The starting design is an antibody Fv directed at a DUF2283 domain-containing protein from Acinetobacter.

Target: MNIIYRNDTDKVIRVFIEPSTDEFFLNKNDEIKIVCNSLESISEISHTYNNESIIIWLPRSTKGTVFINDVHVESLTESRYW

Starting Fv: VH: QVQLQESGPGLVKPSQTLSLTCSFSGFSMDDIFAAVGWIRQPSGKGLEWLAHIYRWGITLYNPSLKSRLTISKDTSKNQVSLKITSVTAADTAVYFCAHTDRLRPEKLYWGQGTLVTVSS VL: DIQMTQSTSSLSASVGDRVTITCRASQSLSYGLNWYQQKPGKAVKLLIYHVSNLQSGVPSRFSGSGSGTDYTLTISSLQQEDFATYFCQQVYTPPFTFGQGTKLEIK

In silico complex, binder last:
């Protein structure tokens, strides 16, 4: 399953992935993609939106690969650095 | 108004377990973005991050100390504890606890630190 | 692990000088970098968070800048109370490593 967000605002947006505690920064027009092959339904994911942040709530121990503007970035969500 | 205070044994013998407690006020570990970490500083040396604990019970450890570290929380007592097993003289340092709100990074507060000496 | 390098361990300066302290990361940090001030017998003080944001109560002579792997803390006109040790810390990915510190001394 691919989860994609794009910052169309003029502000820097922080993206949190929970419970892994990852945080990423998106400049204007940046796109984040999270690839979670273990997720079977969108209903397993919830979101919290604030003025300058998005919090993505994954099921515990969900592994995912993170890309910013199609470039792979290291993450706790992928590495399970716990 | 956030305050953190470290307490520890002062002196620990080699091979024993070092136990530290961070007592705090002005926030709760039930706050979604609350985090408490431990940092140490050997005399005349730099700062070394040791561990973090988060609301969800997730723990992160410095891999250079391997499995010698255990961080835990007691939310009802507003306390976070750190244990270091099998201590040596290299573990002699000032130990700090610190709070951060991950959503509000300007809300970052350090305790005053407590000296722990490992000596026979 | 991300290594943080402060290439200057000690720096001598006079009151009124413009001082620049550098910090280099072994990989890009995005915005995940903080600056701290440490004085003997006092609590560690946050100066700058997320590269360039001045903490409340910190004098405006302090500023932070940088991107990618290279970051700077600047004191535009050094005051007597600014003689301290300054640390950078990456807060991007654990382990949340510190630079070795730069001690700023009176010339």
């Amino acid at each position: 399953m691919n989860i994609i967000y794009r910052n169309d605002t003029d502000k820097v947006i922080r993206v949190f992935i929970e419970p892994s505690t990852d945080e990423f920064f998106l400049n204007k027009n940046d796109e984040i993609k999270i690839v979670c092959n273990s997720l079977e339904s969108i209903s397993e994911i919830s979101h919290t939106y604030n003025n300058e942040s998005i919090i993505i709530w994954l099921p515990r121990s969900t592994k995912g690969t993170v890309f910013i503007n199609d470039v792979h970035v290291e993450s706790l969500t992928e590495s399970r650095y716990w | 108004q956030v305050q953190l205070q470290e307490s520890g044994p002062g002196l620990v013998k080699p091979s024993q377990t070092l136990s530290l407690t961070c007592s705090f006020s002005g926030f709760s570990m039930d706050d979604i973005f609350a985090a408490v970490g431990w940092i140490r500083q050997p005399s005349g040396k730099g700062l070394e991050w040791l561990a973090h604990i988060y609301r969800w019970g997730i723990t992160l450890y410095n891999p250079s100390l391997k499995s010698r570290l255990t961080i835990s929380k007691d939310t009802s007592k507003n306390q976070v504890s750190l244990k270091i097993t099998s201590v040596t003289a290299a573990d002699t340092a000032v130990y700090f606890c610190a709070h951060t709100d991950r959503l509000r990074p300007e809300k970052l507060y350090w305790g005053q630190g407590t000296l722990v000496t490992v000596s026979s | 692990d991300i290594q943080m390098t402060q290439s200057t361990s000690s720096l001598s300066a006079s009151v009124g000088d413009r001082v620049t302290i550098t910090c280099r990361a072994s990989q890009s940090l995005s915005y995940g970098l903080n600056w701290y001030q440490q004085k003997p017998g006092k609590a560690v003080k946050l100066l700058i968070y997320h590269v360039s944001n001045l903490q409340s109560g910190v004098p405006s002579r302090f500023s932070g800048s940088g991107s990618g792997t290279d970051y700077t803390l600047t004191i535009s006109s050094l005051q007597q109370e600014d003689f301290a040790t300054y640390f950078c810390q990456q807060v991007y990915t654990p382990p949340f490593t510190f630079g070795q510190g730069t001690k700023l001394e009176i010339k």

Numbering is sequential along each chain. Heavy-chain R102 and L103 in CDR-H3 make backbone hydrogen bonds to R14 on a target strand, and R102 also forms a salt bridge with target E18. Heavy-chain I32 and F33 cover the target's hydrophobic F16, I55 and W57, while CDR-H2 lies against target P19, T21, W57 and W82. The light chain meets target V12, F25 and N27. All structures and binding changes here come from computation, with nothing measured at the bench.

## Heavy-chain T59M

T59 in CDR-H2 has no steady contact with the target. Methionine is predicted to be neutral and is not kept. It gains a backbone hydrogen bond to target R80, which apparently adds little.

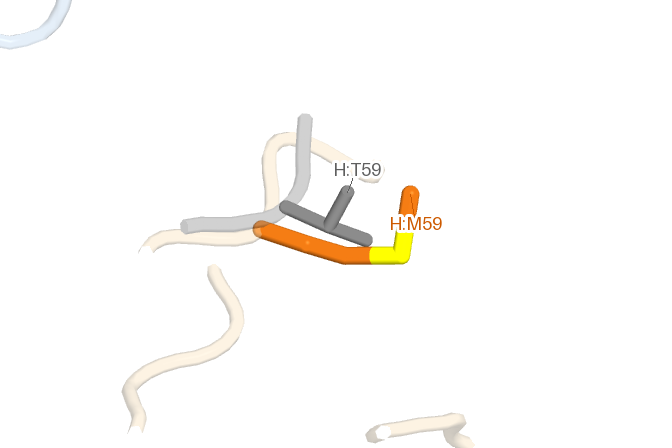
Heavy-chain T59M, old side chain in gray and new in orange, with no target residue (otherwise blue) near enough to draw. The close-ups each come from a single predicted structure, whose polar contacts are dashed; the description keeps to bonds found in a majority of the models.

## Heavy-chain R102K + light-chain P94S

Heavy-chain R102 engages target R14, E18 and T21, while light-chain P94 only grazes target L76. Predicted affinity decreases, and the mutant has no reliable pose. Lysine keeps the charge, so arginine's reach and hydrogen-bonding geometry may matter, though losing the proline could also contribute.

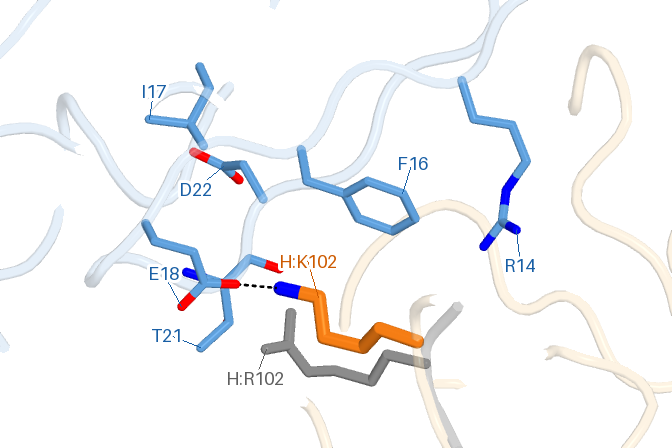
Heavy-chain R102K among target R14, F16, E18 and T21.

## Heavy-chain I58V

I58 in CDR-H2 rests against target W82. With valine, the modelled interface improves, making this the best design so far. V58 now meets target T21, L76 and R80. Light-chain S30 takes over from Y31 in hydrogen bonding to target N27, and light-chain Y92 gains contact with target F25. Removing one methyl group seems to let the whole Fv settle differently.

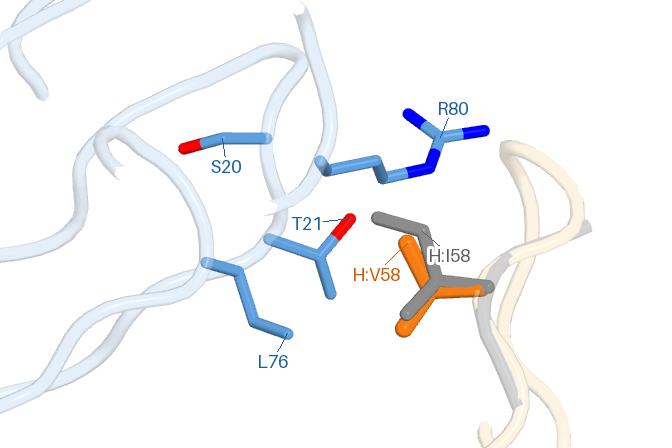
Heavy-chain I58V near target T21, L76 and R80, with the old binder laid onto the new pose.

## Heavy-chain W56Y

In the best design so far, W56 of CDR-H2 covers target P19, hydrogen bonds to E18 and makes a backbone hydrogen bond to R80. Tyrosine is predicted to be strongly deleterious. No dependable pose emerges, but a phenol probably cannot reproduce both the indole's broad face and the position of its donor.

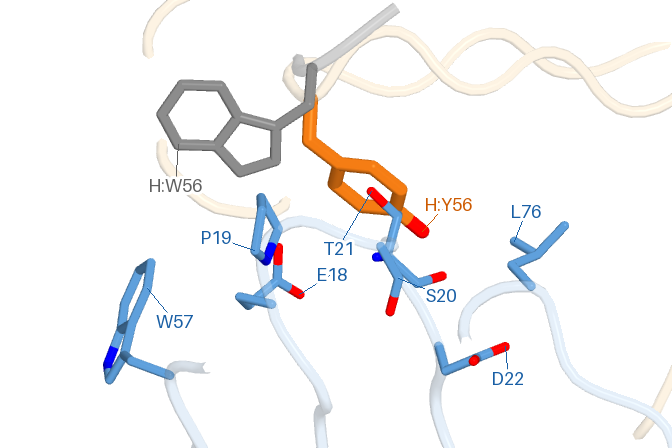
Heavy-chain W56Y laid onto the earlier pose, beside target E18, P19 and W57.

## Heavy-chain G57E + light-chain Y92G

Heavy-chain G57 brushes target R80, and light-chain Y92 in CDR-L3 leans on target F25. The modelled interface deteriorates sharply, leaving the Fv's placement uncertain. Stripping an aromatic partner from F25 is a plausible cause, but its effect cannot be separated from the glutamate's.

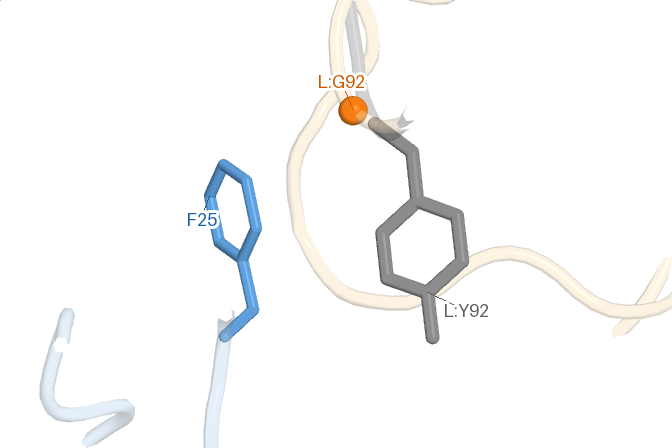
Light-chain Y92G laid onto the earlier pose, next to target F25.

## Heavy-chain L103I + light-chain Y92F

Heavy-chain L103 sits on target F16 and makes a backbone hydrogen bond to R14, while light-chain Y92 contacts target F25. Together the mutations are predicted to be very harmful, with no trustworthy pose to inspect. Isoleucine branches next to the backbone and might disturb the bond to R14, or the tyrosine hydroxyl might matter.

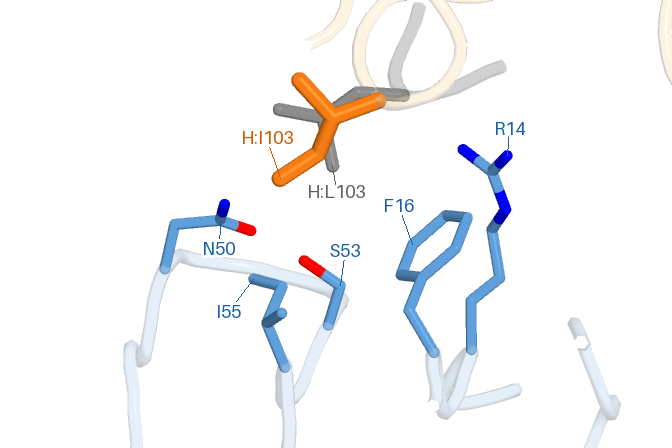
Heavy-chain L103I with target R14, F16, N50 and I55.

## Heavy-chain R102F + L103Y

These CDR-H3 neighbours both bond to target R14, and between them touch F16, E18 and T21. Predicted affinity decreases steeply, and no clear binding mode remains. Phenylalanine cannot form the salt bridge, and two aromatic rings may be too bulky this close to the target's strands.

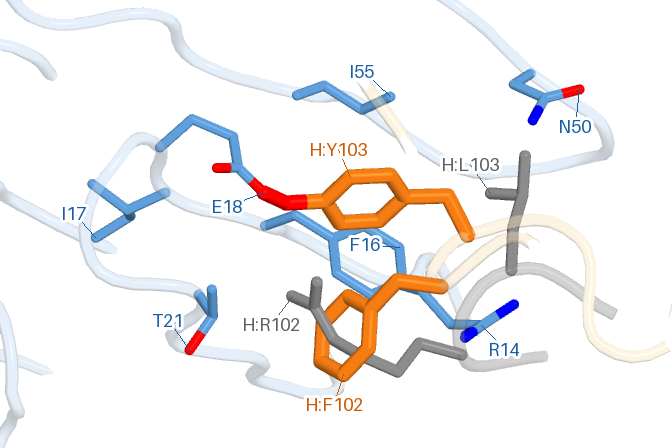
Heavy-chain R102F + L103Y against target R14, F16, E18 and T21.

## Heavy-chain P105D

P105 in CDR-H3 lies against target R14. Aspartate is predicted to be highly deleterious, and the complex cannot be placed with confidence. An acid beside an arginine looks attractive, but proline's packing and its restraint on the loop are probably worth more.

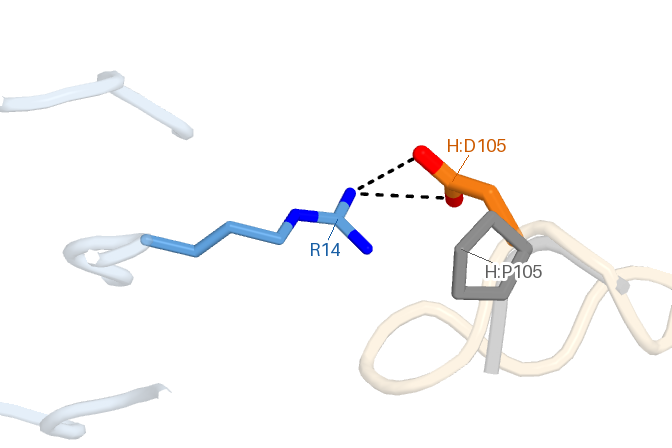
Heavy-chain P105D beside target R14.

## Heavy-chain R102Q + L103S

R102 supplies the charge opposite target E18, and L103 the hydrophobic cover for target F16. The modelled interface deteriorates badly, with no settled pose. These polar replacements give up both features, which likely explains the loss, although their shares are unknown.

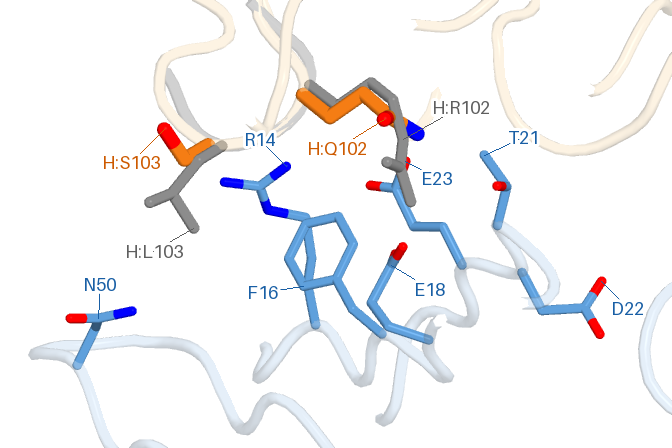
Heavy-chain R102Q + L103S laid onto the earlier pose, near target R14, F16 and E18.

## Heavy-chain Y54H + G57R

In CDR-H2, Y54 presses on target T21 and G57 lightly touches target R80. This pair is predicted to be severely harmful and yields no convincing pose. Histidine offers less hydrophobic surface, and the new arginine may repel R80. Either could be responsible.

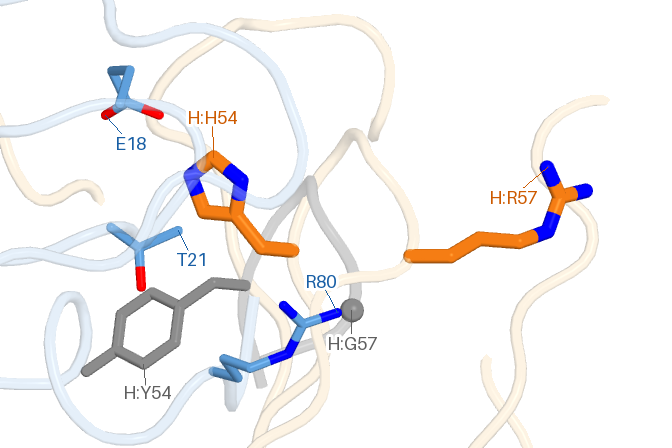
Heavy-chain Y54H + G57R with target E18, T21 and R80.

## Heavy-chain Y54F + G57D

Again the mutations replace Y54, on target T21, and G57, at the edge of target R80. Predicted affinity increases, and both join V58 in the best design so far. F54 still rests on T21 and D57 only skims R80, so these contacts do not explain the gain. A more hydrophobic ring or a favorable charge near R80 might help.

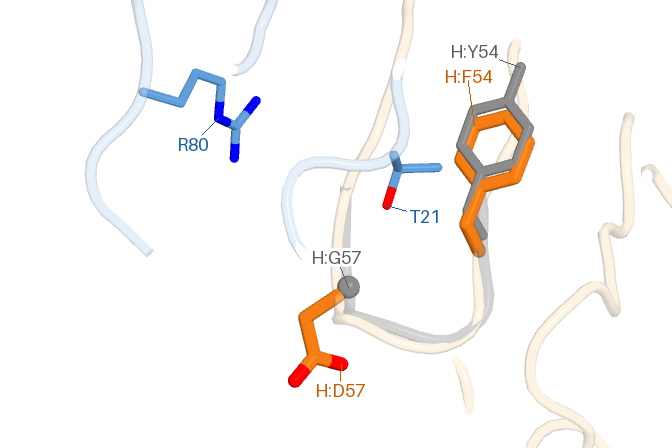
Heavy-chain Y54F + G57D with target T21 and R80.

## Heavy-chain W56Y alongside F54 and D57

In this background, W56 hydrogen bonds to target E18 and covers P19. Tyrosine is again predicted to be deleterious. It retains the P19 contact but loses the bond to E18, and heavy-chain R102 loses its packing against target F16. That supports the idea that tryptophan holds its donor where tyrosine cannot.

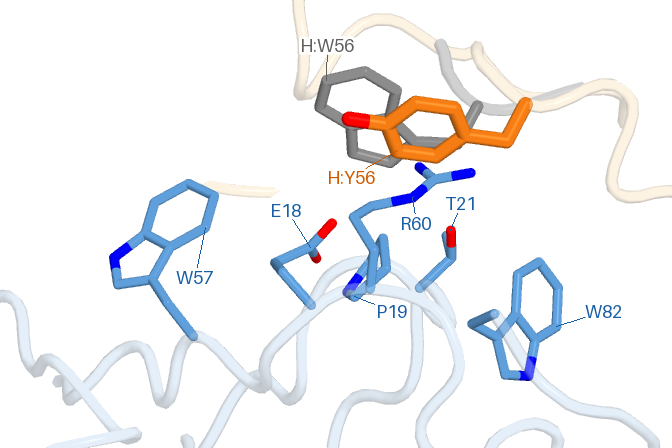
Heavy-chain W56Y among target E18, P19, T21 and W57.

## Light-chain Y31M + G32W

In CDR-L1, Y31 contacts target V12 and F25, while G32 just reaches F25. The result is a large decrease in predicted affinity, without a reliable pose. Tryptophan may simply not fit where glycine sits, though methionine is not tested alone.

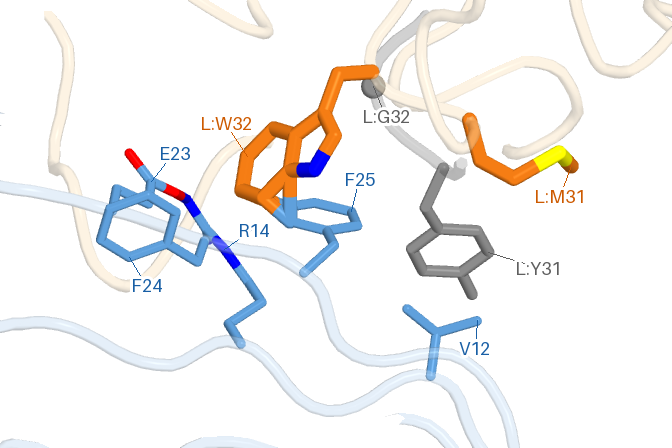
Light-chain Y31M + G32W near target V12, R14 and F25.

## Heavy-chain I32L + light-chain S30P

Heavy-chain I32 sits against target W57. Light-chain S30 touches target F25 and hydrogen bonds to N27. The combination is predicted to be harmful. Leucine keeps the W57 contact, whereas proline loses the hydrogen bond and scarcely reaches F25 or N27, making S30P the likelier cause.

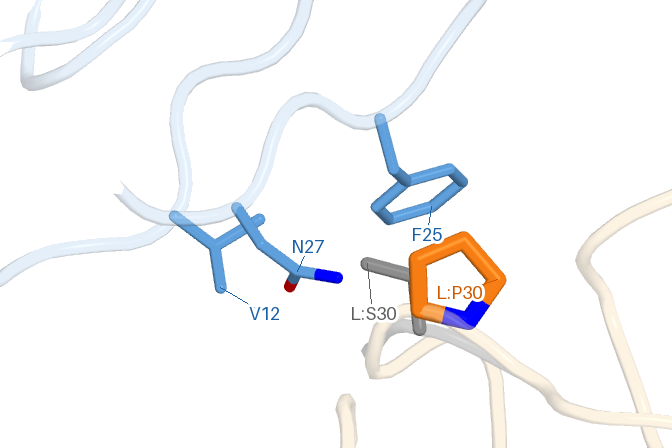
Light-chain S30P beside target V12, F25 and N27.

## Light-chain S30G

This mutant changes only S30, the partner of target F25 and N27. The modelled interface deteriorates. Glycine makes only glancing contact with target V12, F25 and N27. Like proline, it lacks a hydroxyl, which suggests that serine's hydrogen bond is useful.

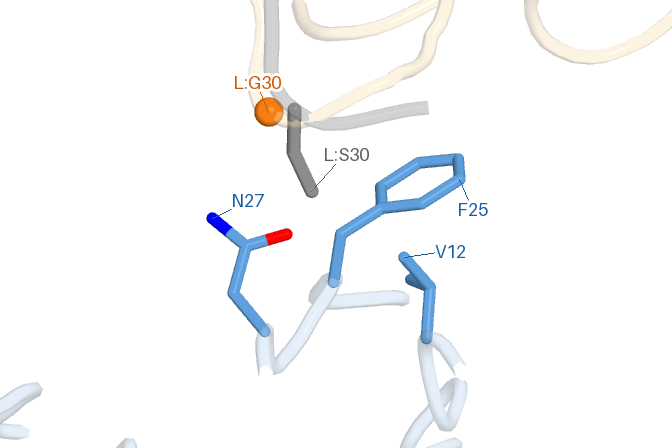
Light-chain S30G beside target V12, F25 and N27.

## Heavy-chain V58L + light-chain Y31V

Heavy-chain V58 by now lies against target T21 and W82, and light-chain Y31 against target V12 and F25. The pair is predicted to be beneficial and becomes the best design so far. L58 contacts target T21, L76 and R80, and heavy-chain W56 regains its backbone hydrogen bond to R80. V31 keeps both of tyrosine's partners, so a ring seems unnecessary there. Leucine's shape may seat CDR-H2 better, but neither mutation can take sole credit.

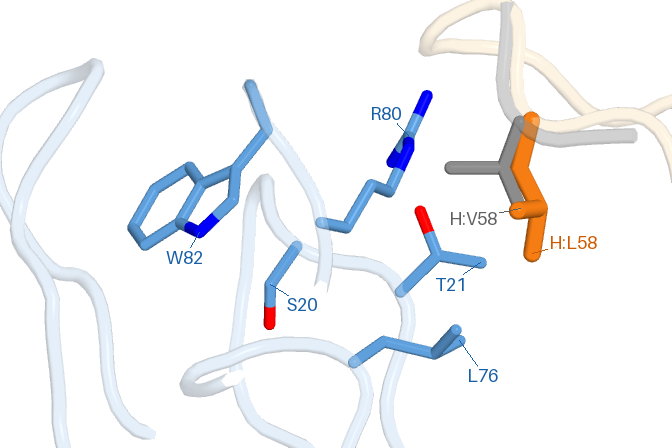
Heavy-chain V58L among target T21, L76, R80 and W82.

## Light-chain Y92H

Y92 in CDR-L3 rests on target F25. With histidine, predicted affinity decreases, so tyrosine stays. H92 still touches F25, leaving no lost contact to blame, though a smaller, more polar ring may pack less well.

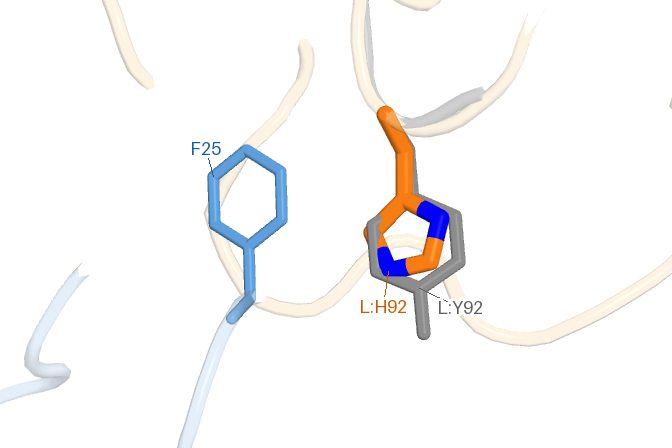
Light-chain Y92H next to target F25.

## The final design and what the target wants

The best design overall: VH: QVQLQESGPGLVKPSQTLSLTCSFSGFSMDDIFAAVGWIRQPSGKGLEWLAHIFRWDLTLYNPSLKSRLTISKDTSKNQVSLKITSVTAADTAVYFCAHTDRLRPEKLYWGQGTLVTVSS VL: DIQMTQSTSSLSASVGDRVTITCRASQSLSVGLNWYQQKPGKAVKLLIYHVSNLQSGVPSRFSGSGSGTDYTLTISSLQQEDFATYFCQQVYTPPFTFGQGTKLEIK

It differs from the start by heavy-chain Y54F + G57D + I58L and light-chain Y31V. It ranks far above the start in predicted binding, and its interface is modelled with moderate confidence.

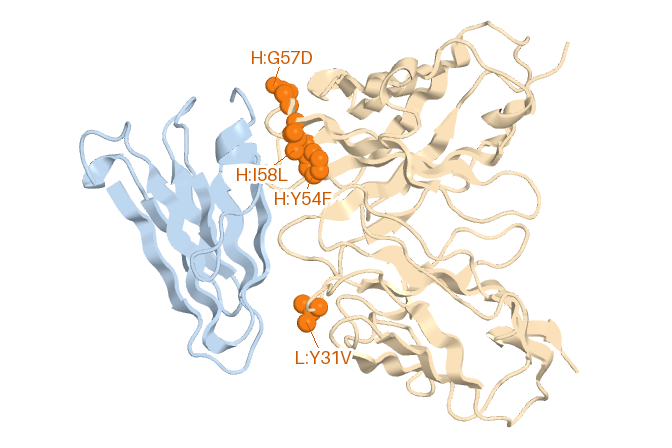
The whole final complex, with the target pale blue, the binder pale orange and side chains that differ from the start as orange spheres.

The predictions favor a CDR-H3 with arginine at heavy-chain 102 to pair with target E18, leucine at 103 to cover F16, and proline at 105 against R14. Heavy-chain I32 and F33 extend the hydrophobic cover over target W57, F16 and I55.

In CDR-H2, they favor tryptophan at heavy-chain 56, which both covers target P19 and donates a hydrogen bond to E18. Around it, the preferred combination is phenylalanine at 54 on target T21, aspartate at 57 near R80, and an aliphatic residue at 58, where shape seems to count for more than size.

On the light chain, target F25 is best surrounded by serine at 30, which also bonds to target N27, a hydrophobic residue such as valine at 31, and tyrosine at 92.

The clearest things to avoid, because they are predicted to be harmful on their own, are heavy-chain W56Y and P105D and light-chain S30G and Y92H. Replacing heavy-chain R102 or L103, putting a positive charge at heavy-chain 57, or adding bulk at light-chain 32 also looks risky, although that evidence comes only from paired mutations.